Biochemist: The target is an HTH merR-type domain-containing protein from Dehalococcoidia, possibly just one domain of it, and the binder is a nanobody.

Target: MPISIHGTMYYRTAEACQVAGISKNTFFRWLRCGRFDDVRTADRHGWRLFTEEDLRRLCDAAQEVTVMQKTASAVR

Starting nanobody: QVQLVESGGGLVQAGGSLRLSCAASGSNFSLKLMGWYRQAPGKQRELVAAISSRGNTMYADSVKGRFTLSRDNAKNTVYLQMNSLKPEDTAVYYCNVVGSSEYWGQGTQVTVSS

Backbone model:
């Protein structure tokens, strides 16, 4: 559910992953391997909050990674 | 020089349908996360639907099941099909790149009478 904080709309991880076309597991894997820089905001329970800019960044990353997957490394 | 032109608004009775179009001029628009926003008098502009370059969509809860967003990348155009319209959908509708503050057009007025 989107929420508004001081006039800024935020989105949750499920919504972000839906529009980016990736699973939550893929998203968390990207955080661990550094393919996506984490969002800067969380709610009072520690759940991530995405700005519209964060949504754009995630969608860009998803598009870029699809291209890179065709050349996935066989190199150590 | 990216320009966005909204069209398709009008006056419609509750329960009716409208189809909004957002035509883009310029290159690389097919790669952008595009959104439809609306702003009713005295309210903040809100994102109601977004569509990624690949066609994945996201909707505000207030419009889920009634609005359908699609895109035609060959025409650099995004469409918002609005069904089962309610008076509370009355607003000026804008399209933009999600997360951008720069490309706001004049918008298109949608008025839903009861």
């Amino acid at each position: 559910m989107p929420i508004s904080i001081h006039g800024t709309m935020y989105y949750r991880t499920a919504e972000a992953c839906q529009v980016a076309g990736i699973s939550k597991n893929t998203f968390f894997r990207w955080l661990r391997c550094g393919r996506f820089d984490d969002v800067r905001t969380a709610d009072r329970h520690g759940w991530r909050l995405f700005t519209e800019e964060d949504l754009r960044r995630l969608c860009d990353a998803a598009q870029e990674v699809t291209v890179m997957q065709k050349t996935a490394s066989a190199v150590r | 020089q990216v320009q966005l032109v909204e069209s398709g608004g009008g006056l419609v009775q509750a329960g009716g349908s409208l189809r909004l179009s957002c035509a883009a001029s310029g290159s690389n628009f097919s790669l952008k996360l595009m959104g439809w926003y609306r702003q009713a008098p005295g309210k903040q502009r809100e994102l109601v639907a977004a569509i990624s370059s690949r066609g994945n969509t996201m909707y505000a809860d207030s419009v889920k099941g009634r609005f359908t967003l699609s895109r035609d990348n060959a025409k650099n155009t995004v469409y918002l099909q609005m069904n089962s319209l309610k008076p509370e959908d009355t607003a000026v509708y804008y399209c933009n790149v999600v997360g951008s503050s720069e490309y706001w057009g004049q918008g298109t007025q949608v008025t839903v009478s009861s």

What does the site look like?

Structural biologist: It is mostly helical, taking in the target's E15 to A20 and E52 to T66, with Y11 and the N-terminus alongside. Nonpolar V19, L55 and C59 lie among polar residues such as Q18, E52 and Q63. Nanobody numbering here is simply sequential. All structures and binding outcomes are computer predictions, not measurements.

Biochemist: The starting nanobody is our first template. Round one makes L31->P and L33->F in CDR1, and S100->R in CDR3. L31 rests against the target's Q63, L33 against its L55 and C59, and S100 has no lasting contact. Is predicted binding worse or better?

Structural biologist: Much worse, with no reliable docking. Proline may distort the loop, or phenylalanine may crowd the target, but the three mutations can't be separated.

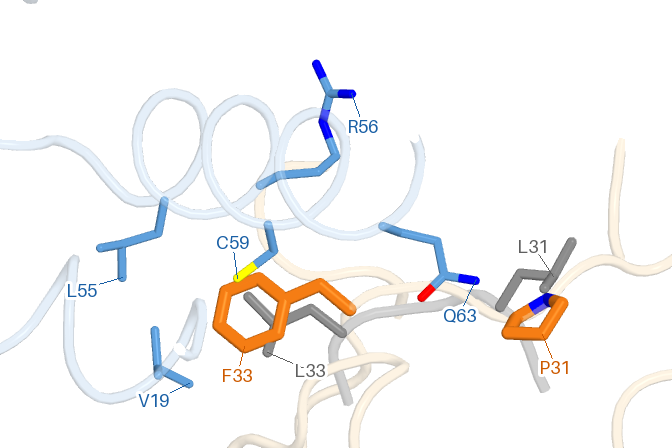
L33->F and L31->P near the target's L55, C59 and Q63, with old side chains gray, new ones orange and target residues blue. The close-ups each come from a single predicted structure, whose polar contacts are dashed; the text follows the consensus of the predictions, so the two can differ.

Biochemist: Round two combines S53->G and R54->Y in CDR2 with G99->L in CDR3. S53 hydrogen-bonds to the target's Q63 and R54 to its A62 backbone, while G99 grazes its E52 and E53. Would that be a gain or a loss?

Structural biologist: A large predicted loss, and the nanobody's placement is uncertain. Removing the hydrogen-bonding side chains could matter, as could adding bulk at 99.

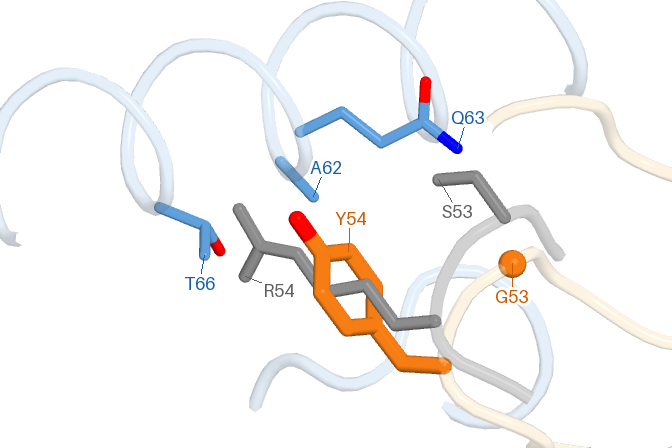
R54->Y and S53->G beside the target's A62, Q63 and T66.

Biochemist: Round three is G99->Q alone, at the glycine that brushes the target's E52 and E53. Tell me what it does to predicted affinity.

Structural biologist: It lowers it sharply, leaving no trustworthy pose. Perhaps a side chain doesn't fit there, or CDR3 needs a backbone shape that glycine adopts easily.

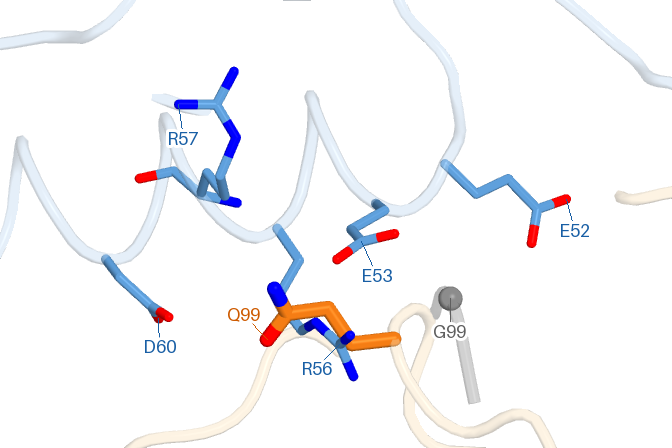
G99->Q laid onto the template's pose, near the target's E52, E53 and R56.

Biochemist: Round four makes S52->I in CDR2, with V98->F and S100->D in CDR3. S52 skims the target's V19 and C59, V98 leans on its E52, and S100 has no regular partner. Does this reduce affinity?

Structural biologist: Yes, the predicted drop is steep, and no convincing complex forms. Extra bulk, or an acid near the target's glutamates, could be responsible.

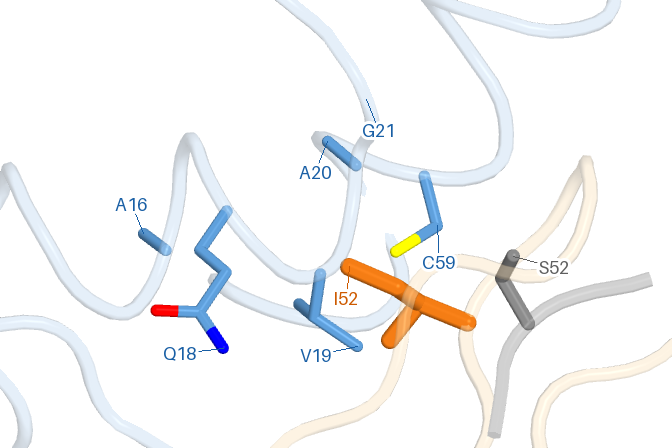
S52->I laid onto the template's pose, near the target's V19 and C59.

Biochemist: Round five has R54->G, T57->A and V98->I. R54 bonds to the target's A62 backbone, the backbone of T57 in CDR2 bonds to its Q18, and V98 contacts its E52. Judge this variant: does binding drop?

Structural biologist: Yes, it is predicted to drop a long way, with no dependable pose. Isoleucine is only slightly larger than valine, but the arginine side chain disappears too, so the cause stays open.

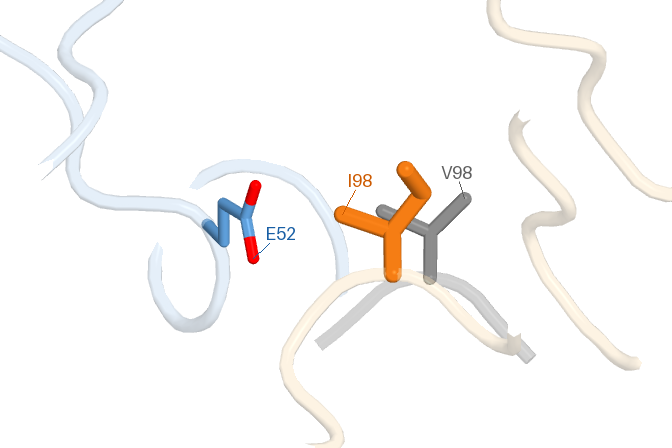
V98->I next to the target's E52.

Biochemist: Round six is V98->Q by itself, replacing the valine against the target's E52. How does it change affinity?

Structural biologist: It probably lowers it greatly, as the prediction finds no settled arrangement. Glutamine could in principle hydrogen-bond to glutamate, but a compact nonpolar side chain seems to fit better.

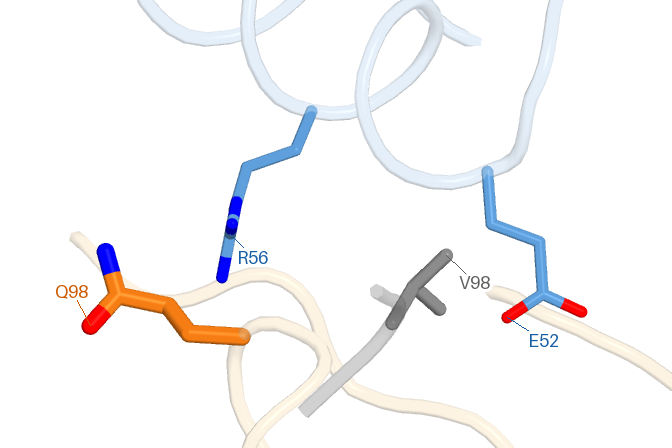
V98->Q laid onto the template's pose, by the target's E52 and R56.

Biochemist: Round seven stays within CDR2: S53->T, R54->Y and N56->G. S53 and R54 hydrogen-bond to the target's Q63 and A62 backbone respectively, and N56 lies against its V19. Is binding worse or better?

Structural biologist: Worse, by prediction. T53 touches the target's Q63, Y54 lies against Q63 and T66, and G56 only grazes Q18 and V19. Packing apparently fails to make up for the lost hydrogen bonds, though no single mutation can be blamed.

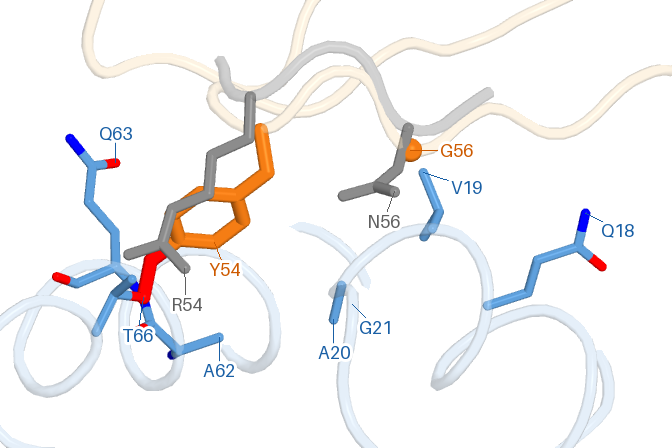
R54->Y and N56->G with the target's Q18, V19, A62, Q63 and T66.

Biochemist: Round eight is M58->F in CDR2, where methionine nestles against the target's Y11, V19 and L55. Would it be a gain or a loss?

Structural biologist: A predicted loss. F58 keeps the target's Y11 and V19 and reaches P2, but loses L55. The nanobody's framework D61 also leaves the target's M1. The rigid ring may be too bulky, nudging the partners out of alignment.

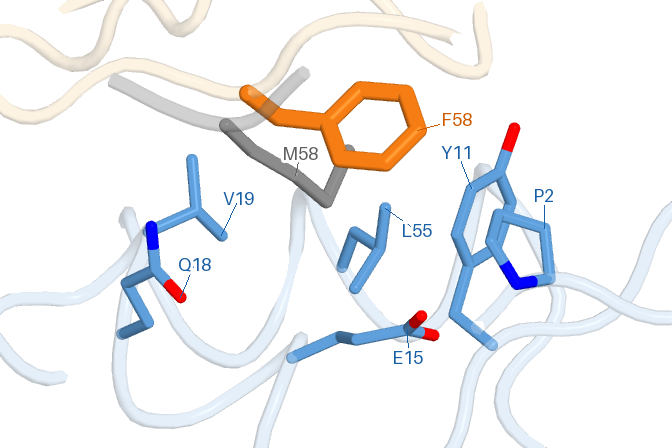
M58->F among the target's P2, Y11, V19 and L55.

Biochemist: Round nine brings K32->Y in CDR1, R54->S and M58->G. K32 has no persistent contact, R54 bonds to the target's A62 backbone, and M58 covers its Y11, V19 and L55. Tell me what happens to affinity.

Structural biologist: The modelled affinity falls heavily, and the docking is unreliable. Glycine would leave that nonpolar patch bare and serine lacks arginine's reach, so either might contribute.

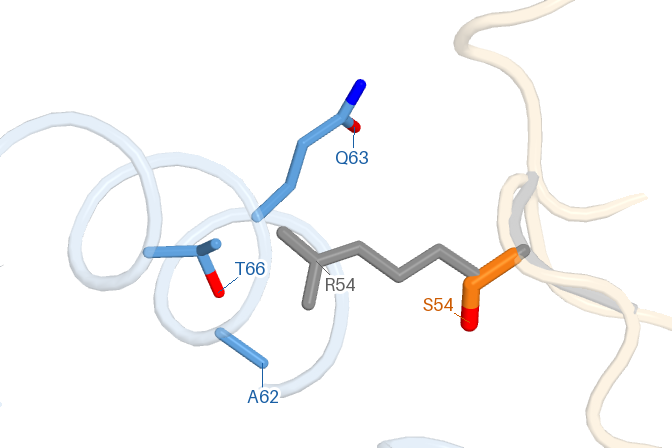
R54->S laid onto the template's pose, near the target's A62, Q63 and T66.

Biochemist: Round ten is V98->K, again at the valine touching the target's E52. Does it reduce affinity?

Structural biologist: Yes, it is expected to reduce it severely, and no credible pose emerges. Opposite charges aren't enough. Like glutamine, lysine may be too long and polar for the spot, and the target's R56 is also nearby.

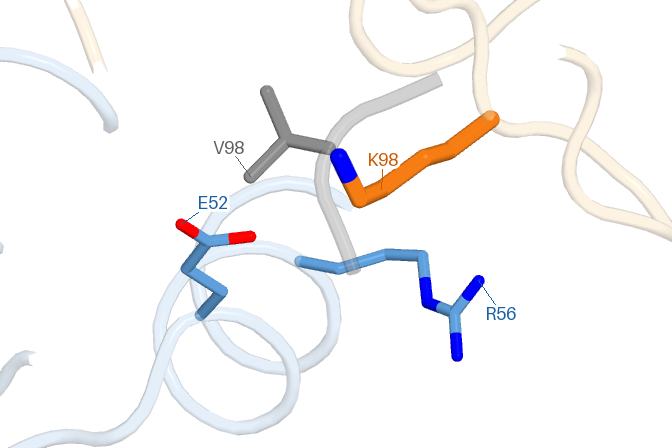
V98->K laid onto the template's pose, beside the target's E52 and R56.

Biochemist: Round eleven is M58->L, at the methionine on the target's Y11, V19 and L55. Judge the variant: does binding drop?

Structural biologist: No, predicted binding climbs, and this becomes the template. L58 retains the target's Y11 and V19 and trades L55 for E15. Phenylalanine also gave up L55, so the difference is probably shape: leucine is nonpolar and less floppy than methionine, without a ring's bulk.

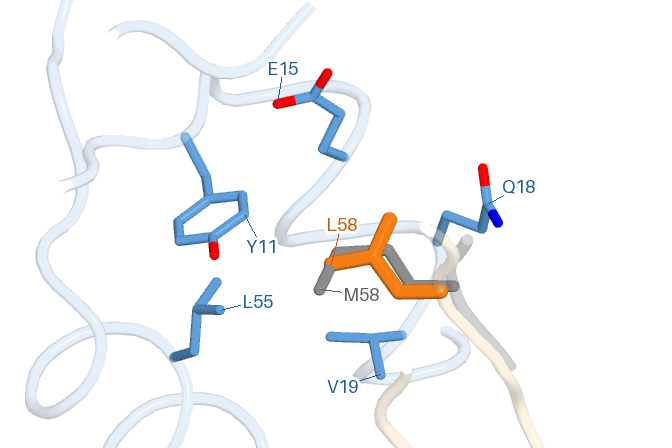
M58->L among the target's Y11, E15, V19 and L55.

Biochemist: Round twelve adds L31->T, S52->H and T57->P. In this template L31 only brushes the target's Q63, S52 skims its V19 and C59, and T57's backbone bonds to its Q18. How does affinity change?

Structural biologist: It probably rises, going by the prediction, and all three mutations join the template. T31 settles against the target's Q63, H52 against C59, and P57 keeps the bond to Q18. The nanobody's N56 leaves the target's V19 and bonds backbone to backbone with Q18, while its S53 loses the bond to Q63. Histidine may fill a gap and proline may steady CDR2, but the credit belongs to the set.

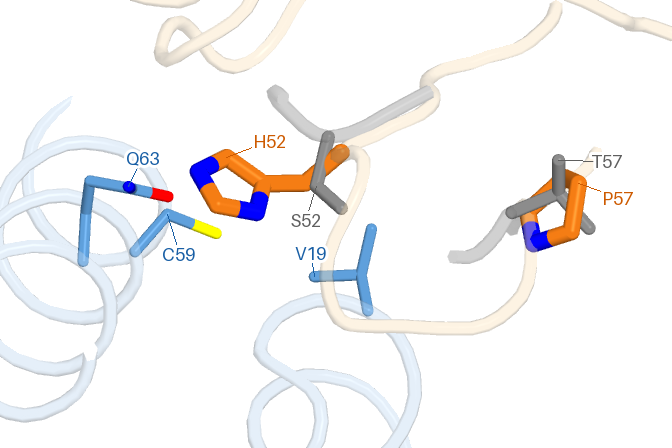
S52->H and T57->P with the target's V19, C59 and Q63.

Biochemist: Round thirteen is P57->R, replacing the proline whose backbone bonds to the target's Q18. Is binding worse or better?

Structural biologist: Far worse in the prediction, although R57 keeps that bond. The nanobody's N56 loses its backbone bond to the target's Q18 and returns to V19, its S53 regains Q63, and its R54 stops resting on A62. This partial reversal suggests proline helps shape the loop, though the contacts don't fully explain so large a fall.

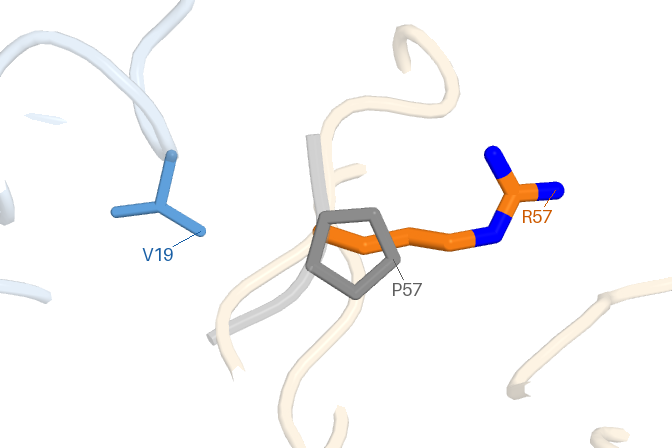
P57->R near the target's V19.

Biochemist: Round fourteen is L33->F alone, where leucine sits on the target's L55 and C59. Would it be a gain or a loss?

Structural biologist: A heavy predicted loss, without a believable pose. The fit against that helix is likely too snug for a ring, which may also have hurt in round one.

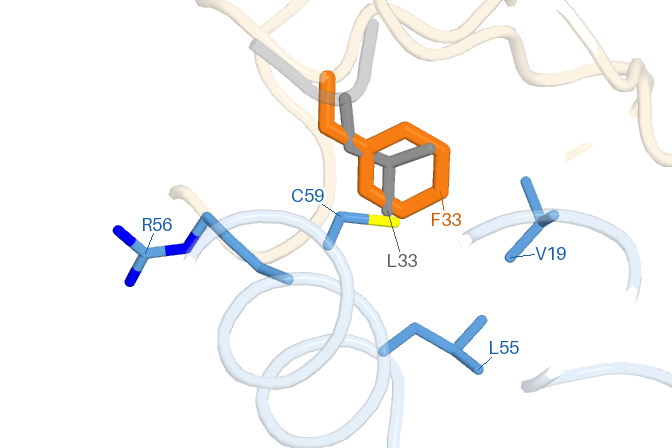
L33->F facing the target's V19, L55, R56 and C59.

Biochemist: Round fifteen is G99->R, at the glycine just touching the target's E52 and E53. Tell me what it does to affinity.

Structural biologist: It lowers predicted affinity a great deal. R99 contacts the target's E52, E53 and R56 and forms a salt bridge with E53, so the contacts alone don't account for it. As with glutamine, losing glycine's smallness or backbone freedom may cost more than the side chain supplies.

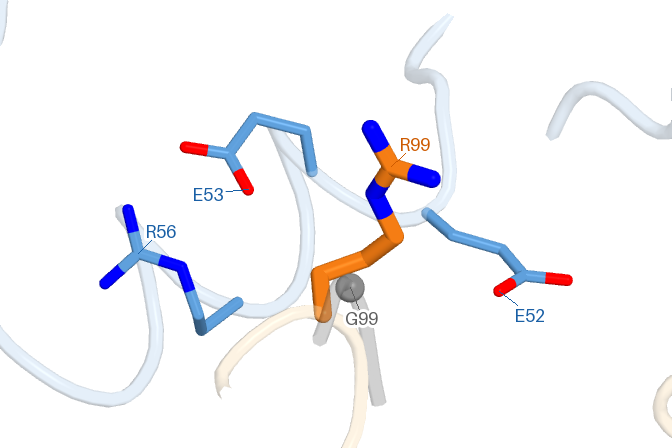
G99->R with the target's E52, E53 and R56.

Biochemist: Round sixteen makes T31->I, R54->S and G99->E. T31 touches the target's Q63, and G99 grazes its E52 and E53. R54 now lies on the target's A62 and hydrogen-bonds to T66 and the A20 and G21 backbone. Does this reduce affinity?

Structural biologist: Yes, the computed affinity falls markedly, with no well-defined complex. Serine could hardly span arginine's partners, and glutamate would put an acid beside acids, but their effects aren't separated.

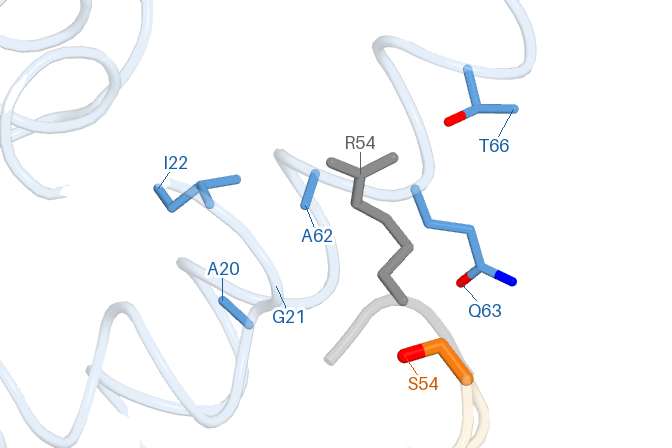
R54->S near the target's A20, G21, A62 and T66.

Biochemist: Which design is best overall?

Structural biologist: The round twelve template, carrying L31->T, S52->H, T57->P and M58->L. It is predicted to bind far better than the starting nanobody, with a confidently modelled interface.

Final nanobody: QVQLVESGGGLVQAGGSLRLSCAASGSNFSTKLMGWYRQAPGKQRELVAAIHSRGNPLYADSVKGRFTLSRDNAKNTVYLQMNSLKPEDTAVYYCNVVGSSEYWGQGTQVTVSS

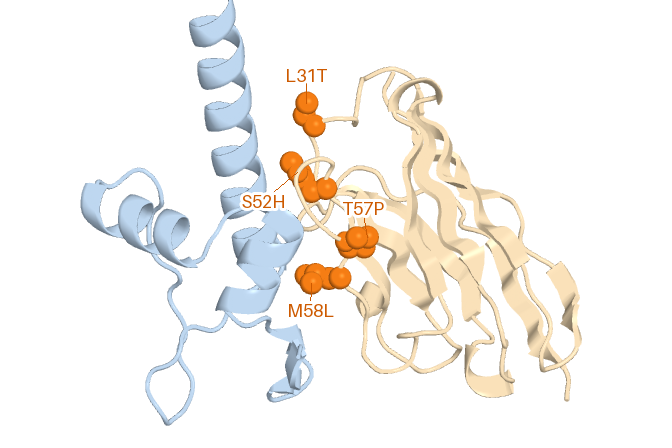
The whole final complex, with the target pale blue, the nanobody pale orange and side chains that differ from the start as orange spheres.

Biochemist: So what does this target want from a binder?

Structural biologist: The predictions favor a close fit led by CDR2. They prefer medium-sized nonpolar side chains, with leucine at 58 against the target's Y11, E15, Q18 and V19, and leucine at 33 against its L55 and C59. Proline at 57 suits a loop in which N56 and P57 make backbone bonds to the target's Q18.

H52 on the target's C59 and T31 on its Q63 are favored as part of a set. Arginine at 54 offers a long hydrogen-bond donor linking the target's A20 and G21 backbone to T66. Every variant lacking it fares worse, though it is never changed alone.

At the acidic end, the nanobody's framework Y37 hydrogen-bonds to the target's E52, flanked by its own L47 and V98. The predictions favor keeping valine at 98 and glycine at 99. They argue against phenylalanine at 33 or 58, arginine at 57, and long polar or positive side chains at 98 or 99, however inviting the target's glutamates look.